User: The target is a DUF1778 domain-containing protein from Pseudomonadota, possibly just one domain of it, and the binder is an antibody Fv.

Target: MAEIDVEHMRRCIRAMDFERGTAAQIALWREDLADARANLIIENMAPTANEDEMFAMMLAEGLPPSLMPSIISSLYRPDDSV

Starting binder: VH: QVQLQESGPGLVKPSETLSLTCTVSGFDISKRSLHWVRQAPGKGLEWLGVILHDGDEYYNTPFTSRLTISVDTSKNQFSLKLSSVTAADTAVYYCARFSYEETNHWGQGTLVTVSS VL: EIVLTQSPDFQSVTPKEKVTITCRASQSVYNNLHWYQQKPDQSPKLLIKHASTLQSGIPSRFSGSGSGTDFTLTINSLEAEDAATYYCQQHVWSIATFGQGTKLEIK

Where is the binding site?

Advisor: The modelled site spans helical residues from His8 to Ala15 and from Leu67 to Leu75, plus loop residues Met16, Asp17, Arg20 and Arg77. Binder residues are marked VH or VL and numbered sequentially along each chain; unmarked residues are the target's. Every structure, gain, loss and neutral result here is a computational estimate, not a measurement.

User: With VH Lys31→Met, would the complex be more or less stable?

Advisor: About equally stable, by prediction. Both side chains only graze Phe18 from CDR-H1, and methionine also brushes Arg20, so the position seems peripheral. The parent, meaning the best design so far, stays.

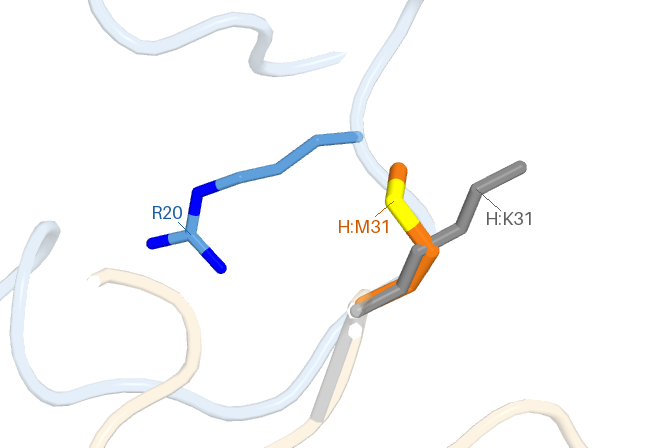
VH Lys31→Met near Arg20, with the old side chain gray, the new one orange and target residues blue. Throughout, dashed lines are the polar contacts of just the one model drawn; the discussion ignores those that don't recur across predictions.

User: Tell me what VH Phe98→Ser does to affinity.

Advisor: It leaves predicted affinity about unchanged. This CDR-H3 position hardly reaches Asp17 with either residue, suggesting the ring adds little to the interface. The parent stays.

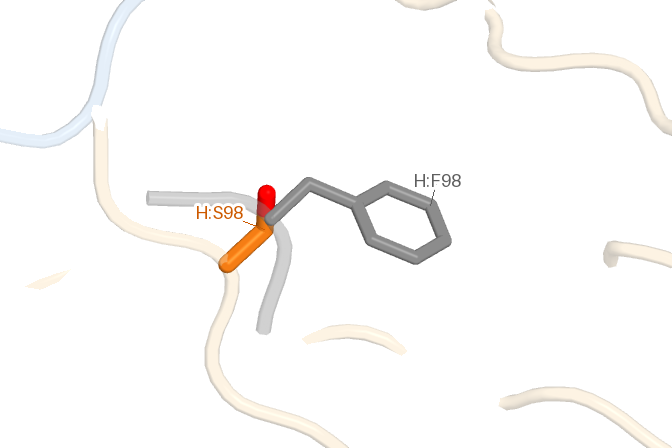
VH Phe98→Ser, with no target residue close enough to draw.

User: Should the VH Arg32→Gly variant bind worse than the parent?

Advisor: No, it is expected to bind about the same, and is not kept. Glycine gives up a CDR-H1 salt bridge to Asp17 and packing against Asp17 and Phe18, so those contacts appear dispensable.

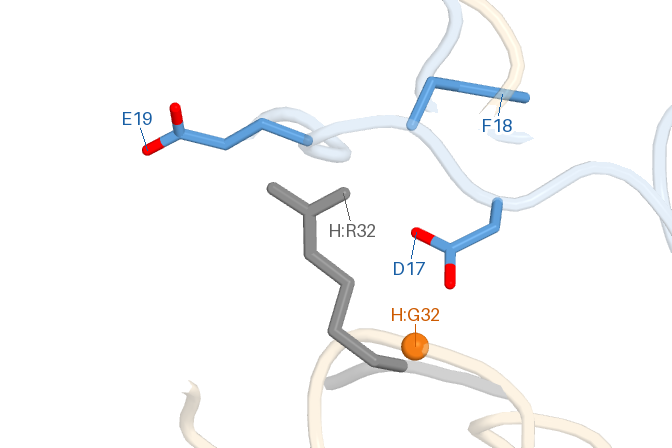
VH Arg32→Gly beside Asp17, Phe18 and Glu19.

User: Would VH Ser33→Asn with VL Val92→Leu make the complex more or less stable?

Advisor: More stable in the prediction, making this the new parent. VH Asn33 keeps the backbone hydrogen bond to Asp17, packs against it and adds a bond to Ala15's backbone. In CDR-L3, the longer VL Leu92 rests against Leu75, which valine only grazed. Either mutation could be what outweighs the lost salt bridges from VH Asp56 to Arg14 and VH Arg97 to Asp17.

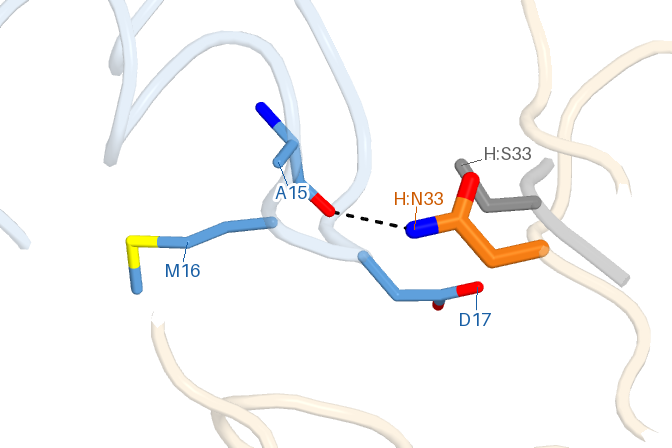
VH Ser33→Asn beside Ala15, Met16 and Asp17.

User: What does VL Tyr30→Leu do to affinity?

Advisor: It raises predicted affinity and is carried forward. The CDR-L1 tyrosine lies against Ser74 and Leu75, whereas leucine meets Ser74 and Arg77. The pose shifts, with VH Ser99 gaining a hydrogen bond to Asp17 and VL Trp93 reaching Met16, so the benefit may come from the overall fit.

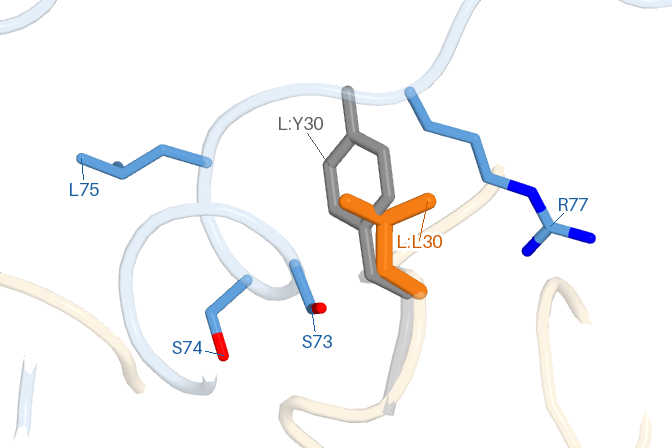
VL Tyr30→Leu near Ser74, Leu75 and Arg77, with the old binder laid onto the new pose.

User: In deciding what to keep, should we expect VH Glu102→His to weaken binding?

Advisor: No, predicted binding is about the same, and the parent stays. Histidine removes a CDR-H3 negative charge near Asp17 and Glu19 but makes no lasting contact. Other changes may cancel out: VH Arg97 regains its Asp17 salt bridge while VH His53 lets go of Arg20.

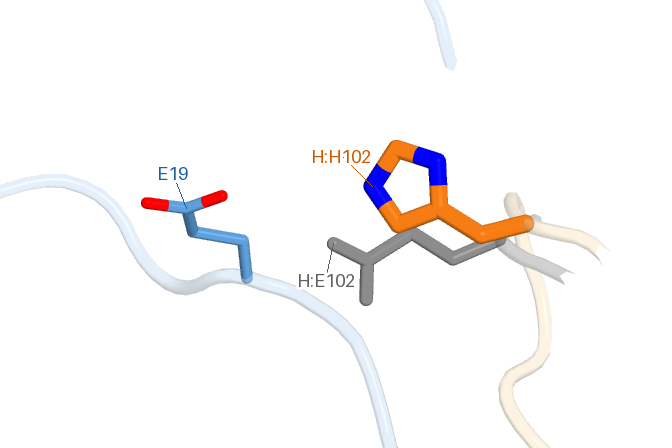
VH Glu102→His near Glu19.

User: With VH Tyr100→Gln and VL Trp93→Leu, is the complex more or less stable?

Advisor: Less stable, as modelled, so neither is kept. In CDR-H3, glutamine retains the backbone pairing with Asp17 and packing against Met16 and Ile71, but loses tyrosine's hydrogen bonds to Ser70, Ile71 and Ser74. As the pose shifts, VL Leu93 trades tryptophan's Ala15 and Met16 contacts for His8 and Arg11. Losing either aromatic ring could be responsible.

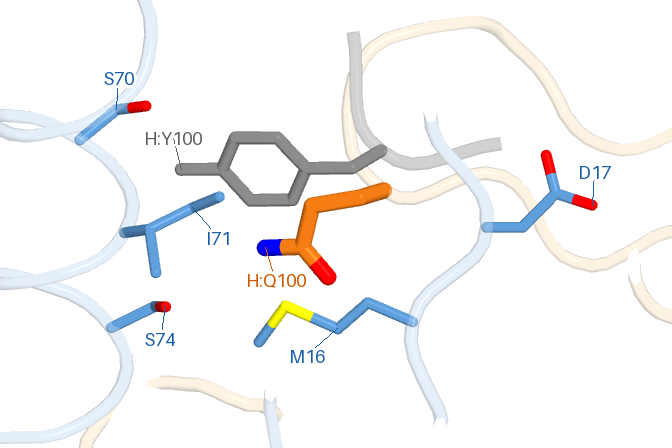
VH Tyr100→Gln among Met16, Asp17, Ser70, Ile71 and Ser74.

User: Tell me how VH Ser99→Arg with VL Leu30→His affects affinity.

Advisor: It lowers predicted affinity sharply, and the parent stays. VH Ser99 hydrogen-bonds to Asp17, which arginine scarcely contacts despite its complementary charge, perhaps because it is too long. VL His30 loses leucine's packing against Ser74 and Arg77. The two effects cannot be separated.

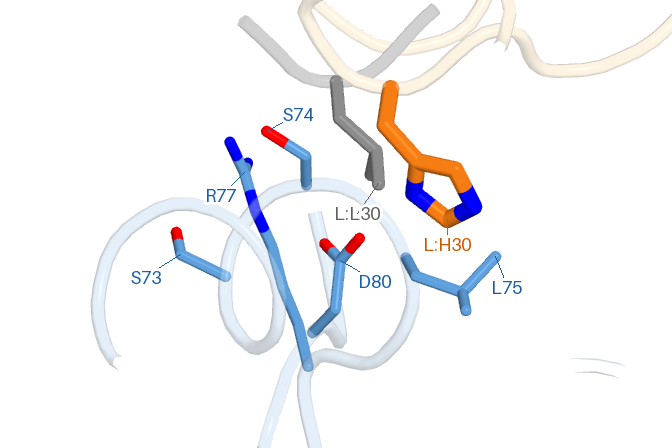
VL Leu30→His near Ser74, Leu75, Arg77 and Asp80.

User: Should the variant with VH Arg32→His and VH Tyr100→Phe bind worse than the parent?

Advisor: No, about the same by prediction, so it is not adopted. Histidine replaces the Asp17 salt bridge with a hydrogen bond. Phenylalanine loses the hydrogen bonds to Ser70, Ile71 and Ser74 but still lies against them and Met16, which may be enough.

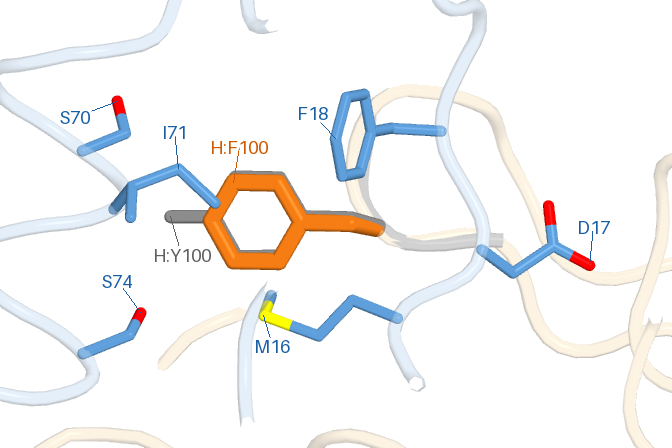
VH Tyr100→Phe, in the paired variant, among Met16, Ser70, Ile71 and Ser74.

User: If VH Ser99→Asn and VL Asn32→Ser went in, would stability rise or fall?

Advisor: It is predicted to fall steeply, so both are dropped. In the parent, VH Ser99 hydrogen-bonds to Asp17 and VL Asn32 to Ser74. The variant cannot be placed reliably on the target, so its contacts offer no explanation.

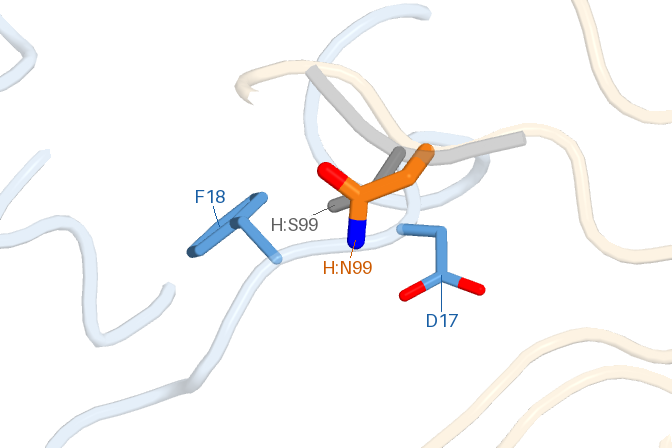
VH Ser99→Asn near Asp17 and Phe18.

User: What does VH Tyr100→Phe alone do to affinity?

Advisor: Computed affinity is essentially unchanged, and the parent stays. Ring packing and the backbone pairing with Asp17 survive, while the hydroxyl's hydrogen bonds go. Such bonds can add little when they merely replace bonds to water.

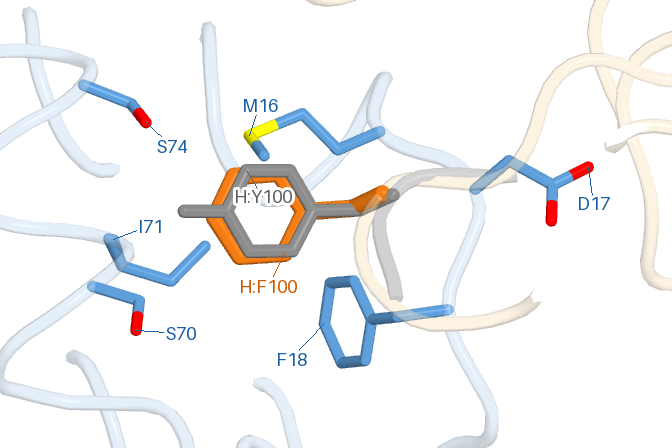
VH Tyr100→Phe alone among Met16, Asp17, Ser70, Ile71 and Ser74.

User: Would a variant with VH Leu52→Gly and VL Asn31→Tyr bind worse than the parent?

Advisor: Yes, it is predicted to bind far worse and is discarded. Glycine removes CDR-H2 packing against Ala15, and tyrosine loses asparagine's hydrogen bond to Ser74 without finding a steady replacement. Either loss, or both, may matter.

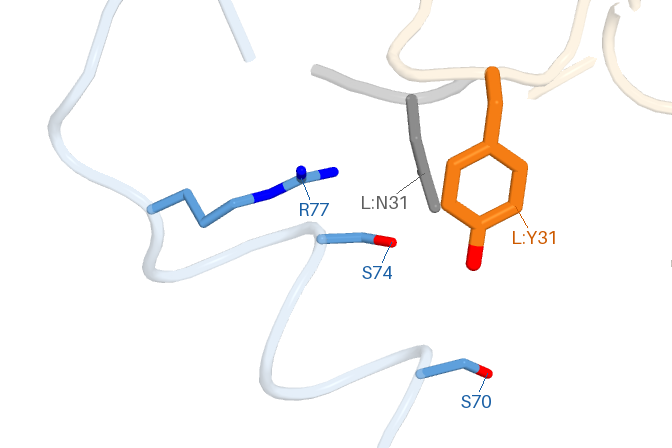
VL Asn31→Tyr near Ser70, Ser74 and Arg77.

User: Would VH Arg32→His with VL Trp93→Glu give a more or less stable complex?

Advisor: A more stable one, by prediction, and this becomes the parent. VH His32 again hydrogen-bonds to Asp17. In a shifted pose, VL Glu93 exchanges tryptophan's packing against Cys12, Ala15 and Met16 for a hydrogen bond to His8 and a salt bridge with Arg11, while VH Asp54 gains a salt bridge with Arg14. The histidine appeared in a neutral variant earlier, so glutamate's charge pairing is the likelier cause, though it is not tested alone.

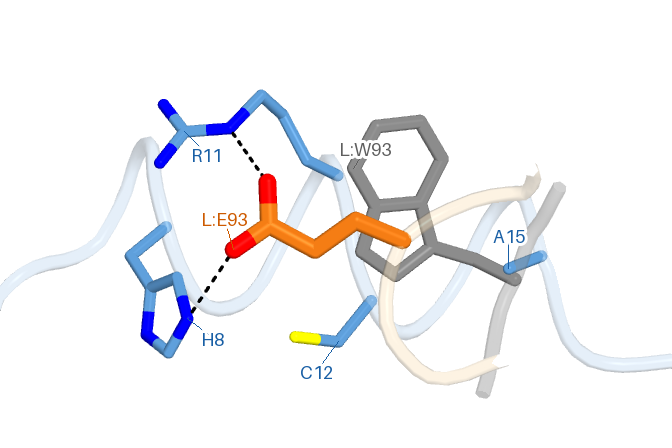
VL Trp93→Glu near His8, Arg11, Cys12 and Ala15, with the old binder laid onto the new pose.

User: Tell me what VL Asn32→Met does to affinity.

Advisor: It raises predicted affinity and is kept. In this parent, the CDR-L1 asparagine no longer holds the target steadily. Methionine lightly touches Met16, Ser74 and Leu75, and neighbouring VL Asn31 gains a hydrogen bond to Ser74. A nonpolar side chain may suit this partly hydrophobic patch, though such light contacts explain little.

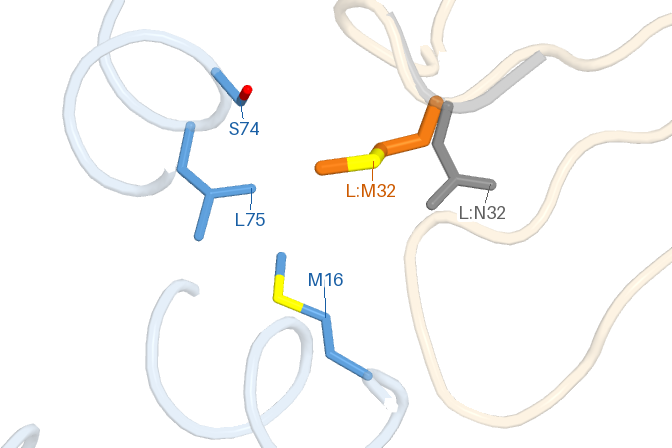
VL Asn32→Met beside Met16, Ser74 and Leu75.

User: Should the VH Asn33→Asp variant bind worse than the parent?

Advisor: No, modelled binding is about the same, so asparagine stays. Its hydrogen bonds to the backbone of Arg14, Ala15 and Met16 give way to packing and a backbone hydrogen bond with Asp17. These may offset both that loss and the closeness of like charges.

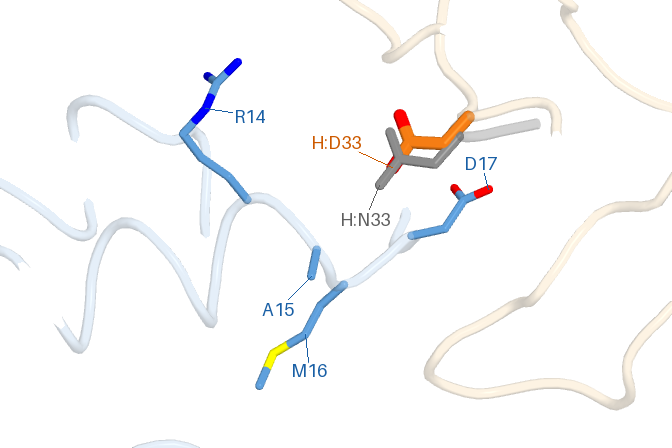
VH Asn33→Asp beside Arg14, Ala15, Met16 and Asp17.

User: Which design is best overall?

Advisor: The one combining VH Arg32→His and VH Ser33→Asn with VL Tyr30→Leu, VL Asn32→Met, VL Val92→Leu and VL Trp93→Glu. It is predicted to bind far better than the start, with a confidently modelled interface.

Final binder: VH: QVQLQESGPGLVKPSETLSLTCTVSGFDISKHNLHWVRQAPGKGLEWLGVILHDGDEYYNTPFTSRLTISVDTSKNQFSLKLSSVTAADTAVYYCARFSYEETNHWGQGTLVTVSS VL: EIVLTQSPDFQSVTPKEKVTITCRASQSVLNMLHWYQQKPDQSPKLLIKHASTLQSGIPSRFSGSGSGTDFTLTINSLEAEDAATYYCQQHLESIATFGQGTKLEIK

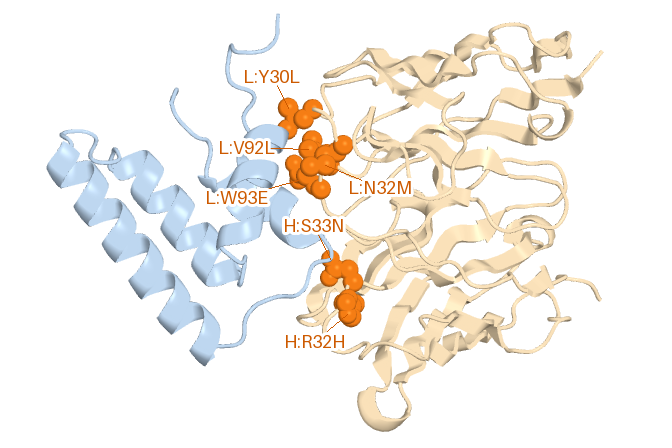
The final complex, with the target pale blue, the binder pale orange and the side chains that differ from the start as orange spheres.

User: What does this target want from a binder?

Advisor: The predictions favor an aromatic ring at VH 100, tyrosine or phenylalanine, against Met16 and Ile71, with its backbone paired to Asp17. Acidic residues suit the target's arginines: VL Glu93 at Arg11, and VH Asp54 and VH Asp56 at Arg14. Hydrogen bonds come from VH Asn33 to the backbone from Arg14 to Met16, VH His53 to Arg20 and VL Asn31 to Ser74. Nonpolar side chains complete the fit, with VL Leu30 against Leu75 and Arg77, VL Met32 nearby, VL Leu92 against His8 and Cys12, and VH Leu52 against Arg14.

VH positions 31, 32, 98 and 102 tolerate the mutations tried. The predictions disfavor variants that enlarge VH Ser99, remove the ring at VH 100, or combine glycine at VH 52 with tyrosine at VL 31, although each of those warnings rests on paired mutations.